A binder for this site on TsaE, a tRNA threonylcarbamoyladenosine biosynthesis protein from Bacteroidota, had to cover exposed aromatic and aliphatic side chains set among mostly acidic ones. Burying the greasy patches can be favorable, but taking water away from the carboxylates beside them is costly unless they find new partners.

Target sequence: MKTIHITSQDELPDVAEAVIEALGRRTVVALRGEMGAGKTTLIREIAAQLGATDTVTSPTFAIVNQYKGKGNRRIHHFDFYRINDIREAYDFGYEEYFFSGDLCLVEWPEKIEQLLPENVMTVRITVDSDTARTFEID

Starting minibinder, 92 residues: MDEMERRFREAGRLFNMPPQFADLYLKLFKAEPSPEARERLRAMLLRYLEEARRLDPEEAKELRREFHRQFLEELLADKERRDRAAGRPPSR

A model of the two together, with the target as the first chain:
């Protein structure tokens, strides 16, 4: 567990760097936090540090967006906010991404809790104030 | 129990499933408290493994998808049955 406190979005690169450094062999990152906590903004910074130049927006309706990082590695960005039944995830075919070995950054992992791998990395975001956040990195 | 561990490892190989996900399914199986549900899950795994051994890699991908769907549906349905019997609300 590593805890990082920030008081400005300008500090997000430090958080993204810490997530990337802690990743190891894990390929699934579960981002937990309330709406507006900064999940997508952190994902944007992580993707940028991995060399992606794609526009990063939350795929709330499409469920998954794909980005291409350095060395043509793929990054899959999930947002499960709109699913109401975990069956929708496996009907969608989520396992083709999760089993690929590519990095998967997951918003609203609570919607698919039973599908998270044993070694999932969890990043929990707590809103401390309008500009302050606490990140707990598993 | 060792036998089921070997069978989930075989599923990982035959379905081209990363070890952490094979471990996930083994953990879910071991956590299932209902003997009837455990037997249904065991029988399901054995059926899918038997079929997977006869398939080429591309055909096994469809079987993998079907296995994931049915295995998870069985766990979810059994949990819902247990929660209702105990008077608990459905999982979030």
């Amino acid at each position: 567990m590593k805890t990082i406190h920030i008081t400005s979005q300008d500090e997000l690169p430090d958080v993204a760097e810490a997530v990337i450094e802690a990743l190891g062999r894990r390929t699934v990152v579960a981002l937990r936090g309330e709406m507006g906590a900064g999940k997508t903004t952190l994902i944007r910074e992580i993707a940028a540090q991995l060399g992606a130049t794609d526009t990063v927006t939350s795929p709330t309706f499409a469920i998954v967006n794909q980005y291409k990082g350095k060395g043509n590695r793929r990054i899959h960005h999930f947002d499960f906010y709109r699913i109401n039944d975990i069956r929708e995830a496996y009907d969608f075919g989520y396992e083709e991404y999760f089993f690929s070995g590519d990095l998967c950054l997951v918003e609203w992992p609570e919607k698919i809790e039973q599908l998270l791998p044993e070694n999932v990395m969890t990043v929990r975001i707590t809103v401390d104030s309008d500009t302050a956040r606490t990140f707990e990195i598993d | 129990m060792d036998e089921m561990e070997r069978r989930f490892r075989e599923a990982g190989r035959l379905f081209n499933m990363p070890p952490q996900f094979a471990d996930l399914y083994l953990k879910l199986f071991k956590a299932e408290p209902s003997p009837e549900a455990r037997e249904r899950l065991r029988a399901m795994l054995l059926r899918y493994l038997e079929e997977a051994r006869r398939l080429d890699p591309e055909e096994a991908k469809e079987l993998r998808r079907e296995f994931h769907r049915q295995f998870l549906e069985e766990l979810l349905a059994d949990k819902e049955r247990r929660d209702r019997a105990a008077g608990r609300p459905p999982s979030r």

All structures and effects described here were predicted by models, and none was checked by experiment. Each step mutated the parent, meaning the best binder so far, and was compared with it.

## Step 1: positions 27, 64 and 69

Changing lysine 27 to arginine, arginine 64 to glutamate and arginine 69 to glutamate was predicted to weaken binding greatly. In the parent, Lys27 on helix 2 formed a salt bridge with target Glu118. On helix 4, Arg64 lay against target Phe99, while Arg69 met target Tyr90 and paired with target Asp91. The variant could not be placed reliably, plausibly because the new glutamates faced an acidic surface.

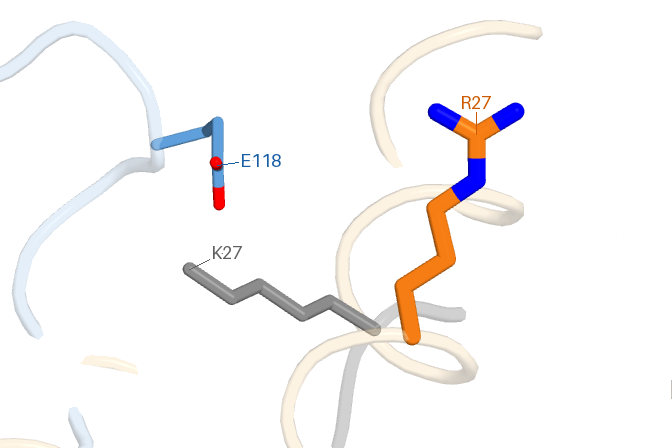
Lysine 27 to arginine on the parent's pose near target Glu118, with the old side chain gray, the new one orange and the target blue. Each close-up shows one of several predicted models, with close polar atoms joined by dashes; the discussion ignores those that don't recur across predictions.

## Step 2: positions 21 and 65

Phenylalanine 21 to leucine, with arginine 65 to alanine, was predicted to weaken binding. Phe21 on helix 2 had nestled among target Phe98, Phe99 and Pro117, and Arg65 on helix 4 had paired with target Glu95. No dependable complex emerged. Leucine offers less surface than an aromatic ring and alanine cannot form a salt bridge, so either loss could have mattered.

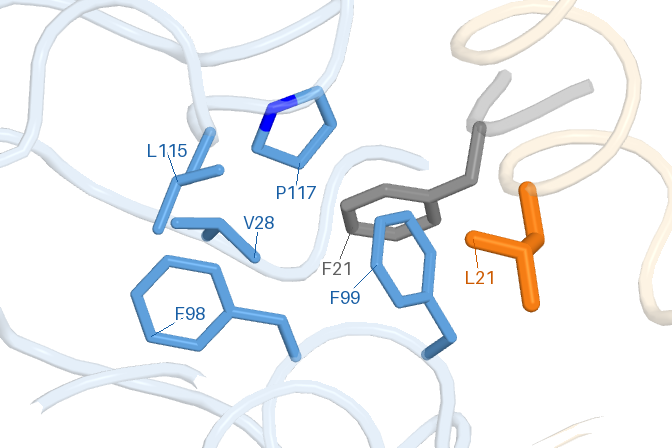
Phenylalanine 21 to leucine beside target Phe98, Phe99 and Pro117.

## Step 3: positions 8, 17 and 20

Together, phenylalanine 8 to leucine, methionine 17 to arginine and glutamine 20 to glutamate were predicted to strengthen binding greatly, and all were carried forward. Met17, in a binder loop, had simply rested on target Phe99. Arg17 kept that contact, hydrogen-bonded to the same residue's backbone and formed a salt bridge with target Glu96. On helix 2, Gln20 had touched target Pro117 and Asn119, whereas Glu20 met target Phe99 and hydrogen-bonded to target Asn119. Position 8 on helix 1 had no steady contact in either form.

Elsewhere, binder Phe21 lost target Phe98 and Pro117, and binder Lys27 exchanged its salt bridge for a hydrogen bond to the backbone of target Leu116. Arginine's greasy stem and charged tip seemed suited to a ring flanked by acids, although its contribution was not isolated.

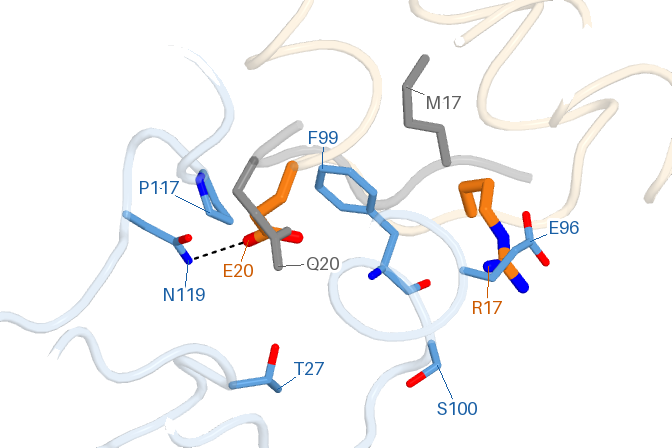
Glutamine 20 to glutamate and methionine 17 to arginine, with target Glu96, Phe99 and Asn119.

## Step 4: positions 19, 23 and 76

Proline 19 to asparagine, aspartate 23 to asparagine and leucine 76 to glutamine were predicted to weaken binding sharply. On helix 2, Pro19 had lacked a steady partner and Asp23 had sat near the like charge of target Glu118. Leu76 on helix 4 had covered target Ile86, Arg87 and Tyr90. The variant's placement was uncertain, but losing that nonpolar cover may have outweighed any relief of repulsion.

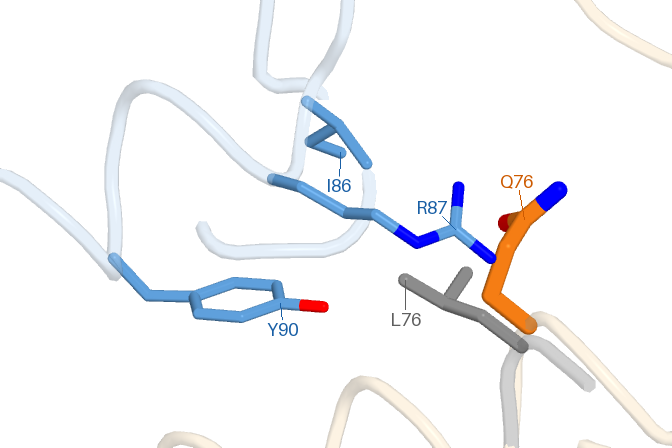
Leucine 76 to glutamine on the parent's pose, with target Ile86, Arg87 and Tyr90.

## Step 5: positions 20 and 76

Binding was predicted to weaken greatly with glutamate 20 to isoleucine and leucine 76 to glutamine. No trustworthy pose was found. Isoleucine could not reproduce the side-chain hydrogen bond from Glu20 to target Asn119, and glutamine again put a polar amide where leucine had met target Ile86 and Tyr90.

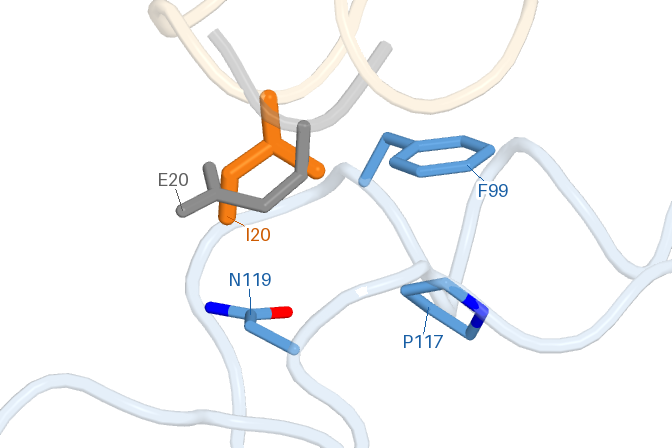
Glutamate 20 to isoleucine on the parent's pose, with target Phe99, Pro117 and Asn119.

## Step 6: positions 17, 27 and 72

The combination of arginine 17 to lysine, lysine 27 to leucine and leucine 72 to methionine was predicted to weaken binding severely. Without a reliable complex, only the old contacts offered clues. Lys17 kept the charge that had paired with target Glu96, but Leu27 lacked the amine that had reached the backbone of target Leu116. On helix 4, flexible methionine may have fitted target Tyr90 and Leu115 less well than Leu72 had.

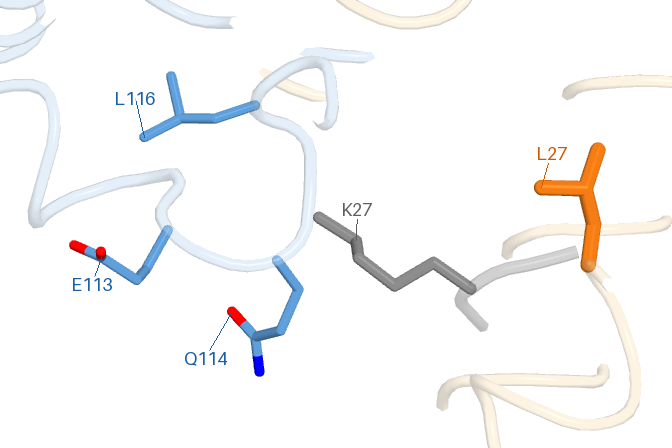
Lysine 27 to leucine on the parent's pose, near target Glu113, Gln114 and Leu116.

## Step 7: positions 27, 73 and 76

Mutating lysine 27 to glutamate, glutamate 73 to lysine and leucine 76 to lysine was predicted to weaken binding greatly. Glu73 on helix 4 had formed a salt bridge with target Arg87 and a hydrogen bond with target Tyr90. The variant found no convincing placement. Both new lysines probably faced repulsion from that arginine, and the Glu27 carboxylate could not donate a hydrogen bond to target Leu116.

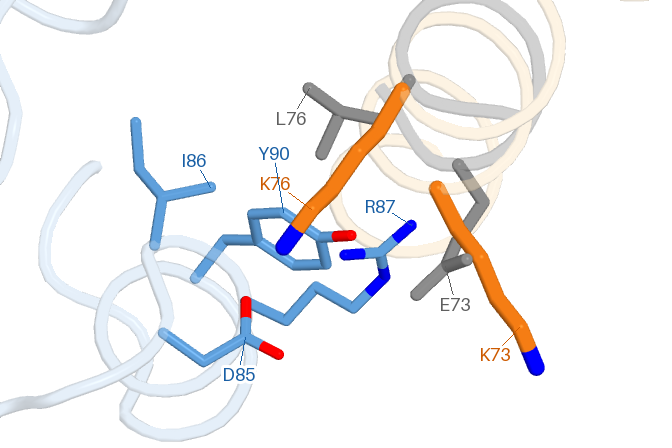
Leucine 76 to lysine and glutamate 73 to lysine on the parent's pose, with target Ile86, Arg87 and Tyr90.

## Step 8: positions 17 and 21

Returning arginine 17 to methionine while changing phenylalanine 21 to glutamine was predicted to weaken binding sharply. Met17 held no steady contact, giving up arginine's links to target Glu96 and Phe99. Gln21 still touched target Phe99, as Phe21 had, but binder Glu20 lost target Asn119 and binder Lys61 lost target Glu96. This supported a role for Arg17, though the missing ring could also have contributed.

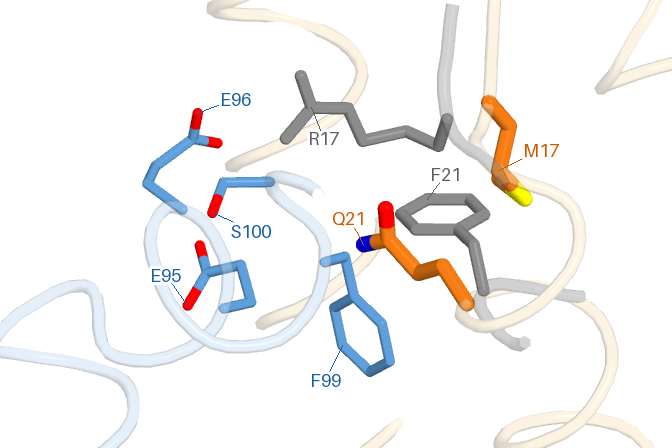
Arginine 17 to methionine and phenylalanine 21 to glutamine, with target Glu95, Glu96 and Phe99.

## Step 9: positions 20 and 69

With glutamate 20 to tyrosine and arginine 69 to aspartate, binding was predicted to weaken greatly. The modelled pose was unreliable. Asp69 put a negative charge where arginine had paired with target Asp91, a likely penalty that echoed step 1. Tyrosine may also have been too bulky for the place Glu20 held against target Phe99 and Asn119.

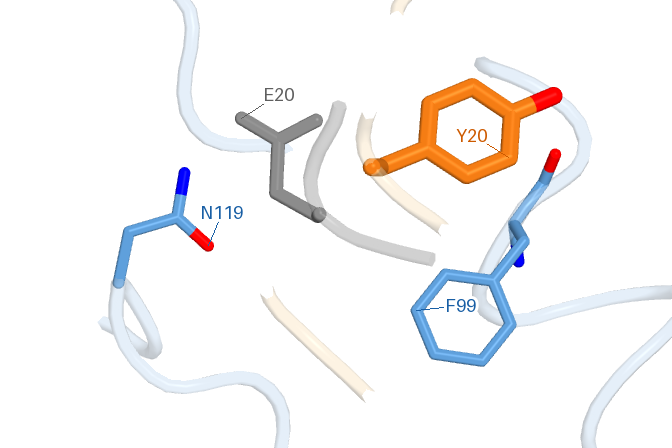
Glutamate 20 to tyrosine on the parent's pose, beside target Phe99 and Asn119.

## Step 10: positions 24, 28 and 65

Leucine 24 to proline, leucine 28 to glutamine and arginine 65 to tyrosine were predicted to weaken binding severely. On helix 2, Leu24 had contacted target Phe99 and Leu115, while Leu28 only grazed target Gln114. Binder Arg65 had engaged target Glu95, Glu96 and the backbone of Asp91. No clear binding mode remained, perhaps because proline disturbed the helix and tyrosine removed a charge suited to those acids.

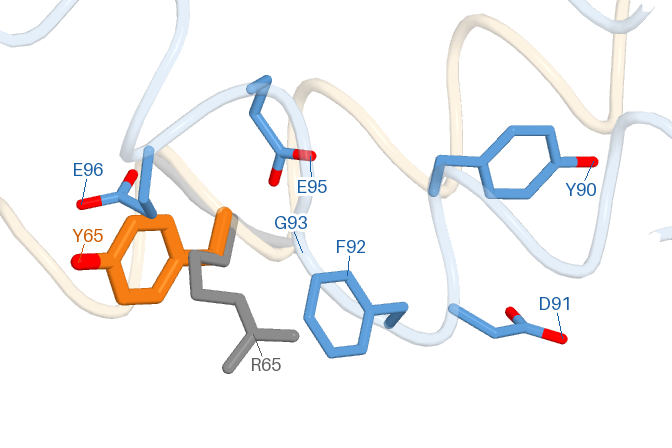
Arginine 65 to tyrosine on the parent's pose, with target Asp91, Glu95 and Glu96.

## Step 11: positions 17, 27 and 77

A variant combining arginine 17 to histidine, lysine 27 to glutamate and alanine 77 to glutamine was predicted to weaken binding greatly. It could not be positioned with confidence. Histidine, shorter and mostly neutral, was probably a poor partner for target Glu96, and Glu27 again removed the donor to target Leu116. Ala77 on helix 4 had only brushed target Arg87.

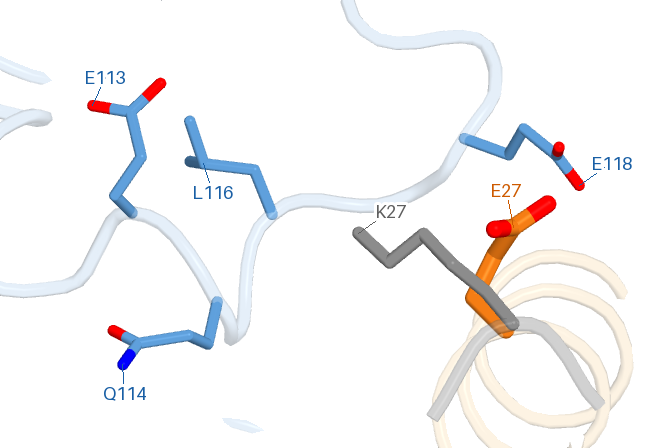
Lysine 27 to glutamate on the parent's pose, near target Glu113, Leu116 and Glu118.

## Step 12: positions 19 and 26

Proline 19 to asparagine, with leucine 26 to glutamine, was predicted to strengthen binding, and this variant became the parent. Neither helix 2 position had held a steady contact, and afterward only Asn19 skimmed target Phe99. Binder Asp23 settled against that ring as binder Pro18 left it. Binder Arg17 and Glu20 lost their hydrogen bonds to target Phe99 and Asn119, respectively, and Glu20 approached the like charge of target Glu95. These contacts did not explain the gain, but Asn19, also present in step 4, was evidently tolerable here.

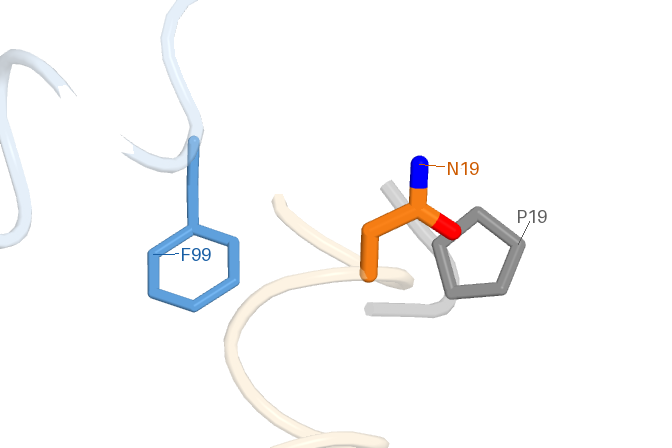
Proline 19 to asparagine beside target Phe99.

## Step 13: positions 22 and 48

Changing alanine 22 to glutamate and tyrosine 48 to leucine was predicted to weaken binding sharply. Neither Ala22 on helix 2 nor Tyr48 on helix 3 had steadily touched the target, yet the variant had no credible pose. Contacts gave no explanation, leaving a disturbed binder fold as one possibility.

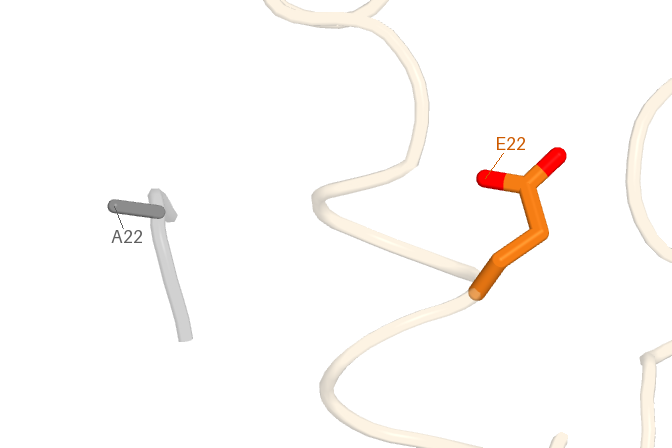
Alanine 22 to glutamate on the parent's pose, with no target residue near enough to draw.

## Step 14: positions 23, 52 and 76

Binding was predicted to weaken with aspartate 23 to asparagine, alanine 52 to glycine and leucine 76 to glutamine. Asn23 stayed on target Phe99, reached target Pro117 and hydrogen-bonded to the backbone of target Glu118. However, Gln76 gave up leucine's contact with target Arg87 and scarcely reached target Gln114. That loss, or glycine loosening helix 3 without touching the target, may have outweighed the new contacts.

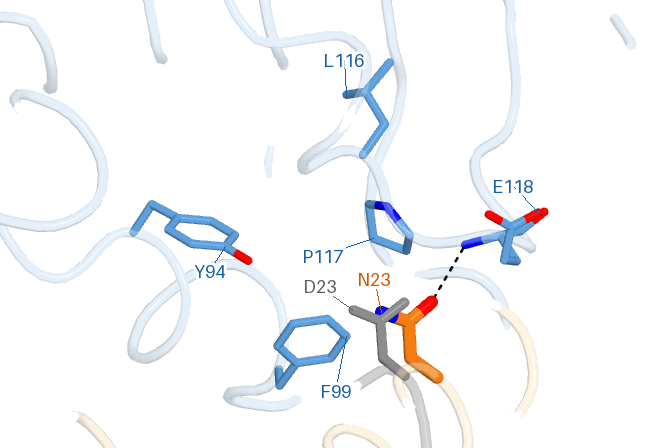
Aspartate 23 to asparagine, with target Phe99, Pro117 and Glu118.

## Step 15: positions 19 and 76

Asparagine 19 to glutamine and leucine 76 to glutamate were predicted to weaken binding greatly. Position 19 still only grazed target Phe99. Glu76 left target Arg87 for a glancing contact with target Gln114, and binder Lys27 lost target Leu115. Although glutamate might have paired with the arginine, this spot seemed to prefer nonpolar packing.

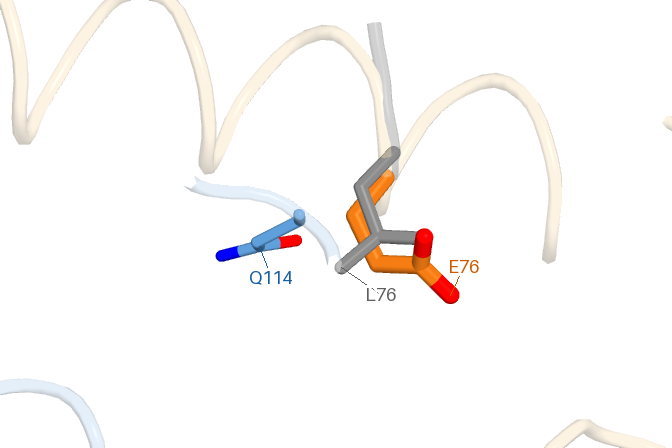
Leucine 76 to glutamate near target Gln114, with the parent laid onto the variant's pose.

## Step 16: positions 20 and 64

Mutating glutamate 20 to isoleucine and arginine 64 to glutamate was predicted to weaken binding severely. Glu20 had lain against target Glu95 and Phe99, and Arg64 had formed a salt bridge with target Glu96. No reliable arrangement was obtained. Isoleucine removed a like-charge pairing, but Glu64 probably replaced an attraction with a fresh repulsion.

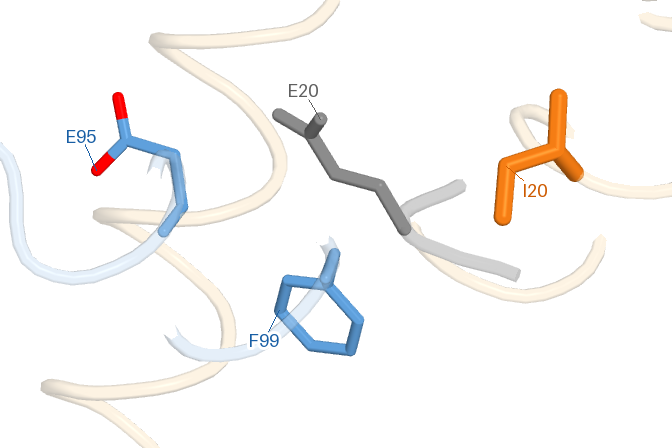
Glutamate 20 to isoleucine on the parent's pose, with target Glu95 and Phe99.

## The resulting design

The best design came from step 12 and carried Leu8, Arg17, Asn19, Glu20 and Gln26. Together these mutations were predicted to strengthen binding greatly over the start, with a confidently modelled interface.

Final sequence: MDEMERRLREAGRLFNRPNEFADLYQKLFKAEPSPEARERLRAMLLRYLEEARRLDPEEAKELRREFHRQFLEELLADKERRDRAAGRPPSR

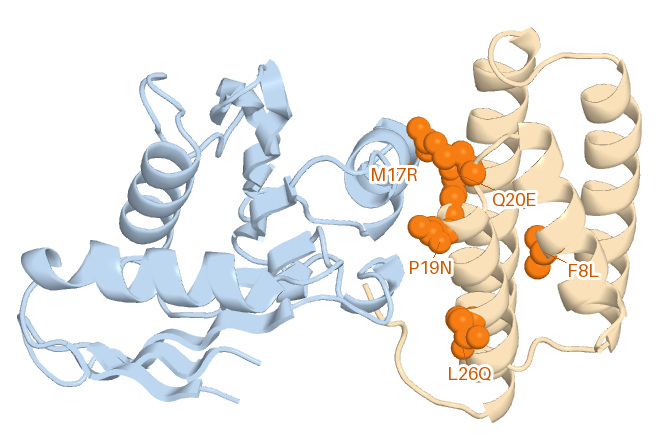
The whole final complex, with the target pale blue, the binder pale orange and side chains that differ from the start as orange spheres.

The predictions favored long, positive side chains facing the target's acids: binder Arg17, Arg64 and Arg65 at target Glu96, and binder Arg69 at target Asp91. Target Arg87 took the opposite charge, from binder Glu73 and Glu80. Nonpolar packing was favored at binder Leu72, against target Tyr90, Tyr94 and Leu115, and at binder Leu76, against target Arg87. Binder His68, never varied, hydrogen-bonded to target Tyr94. From helix 2, Glu20 and Asp23 covered target Phe99, while Lys27 supplied a donor to the backbone of target Leu116.

The predictions disfavored variants with acids at binder positions 27, 64 or 69, polar or charged residues at 76, no ring at 21, or proline at 24. Because mutations always came in groups, these preferences remained inferences. Overall, the models favored keeping the hydrophobic contacts intact and surrounding them with charges complementary to the target's.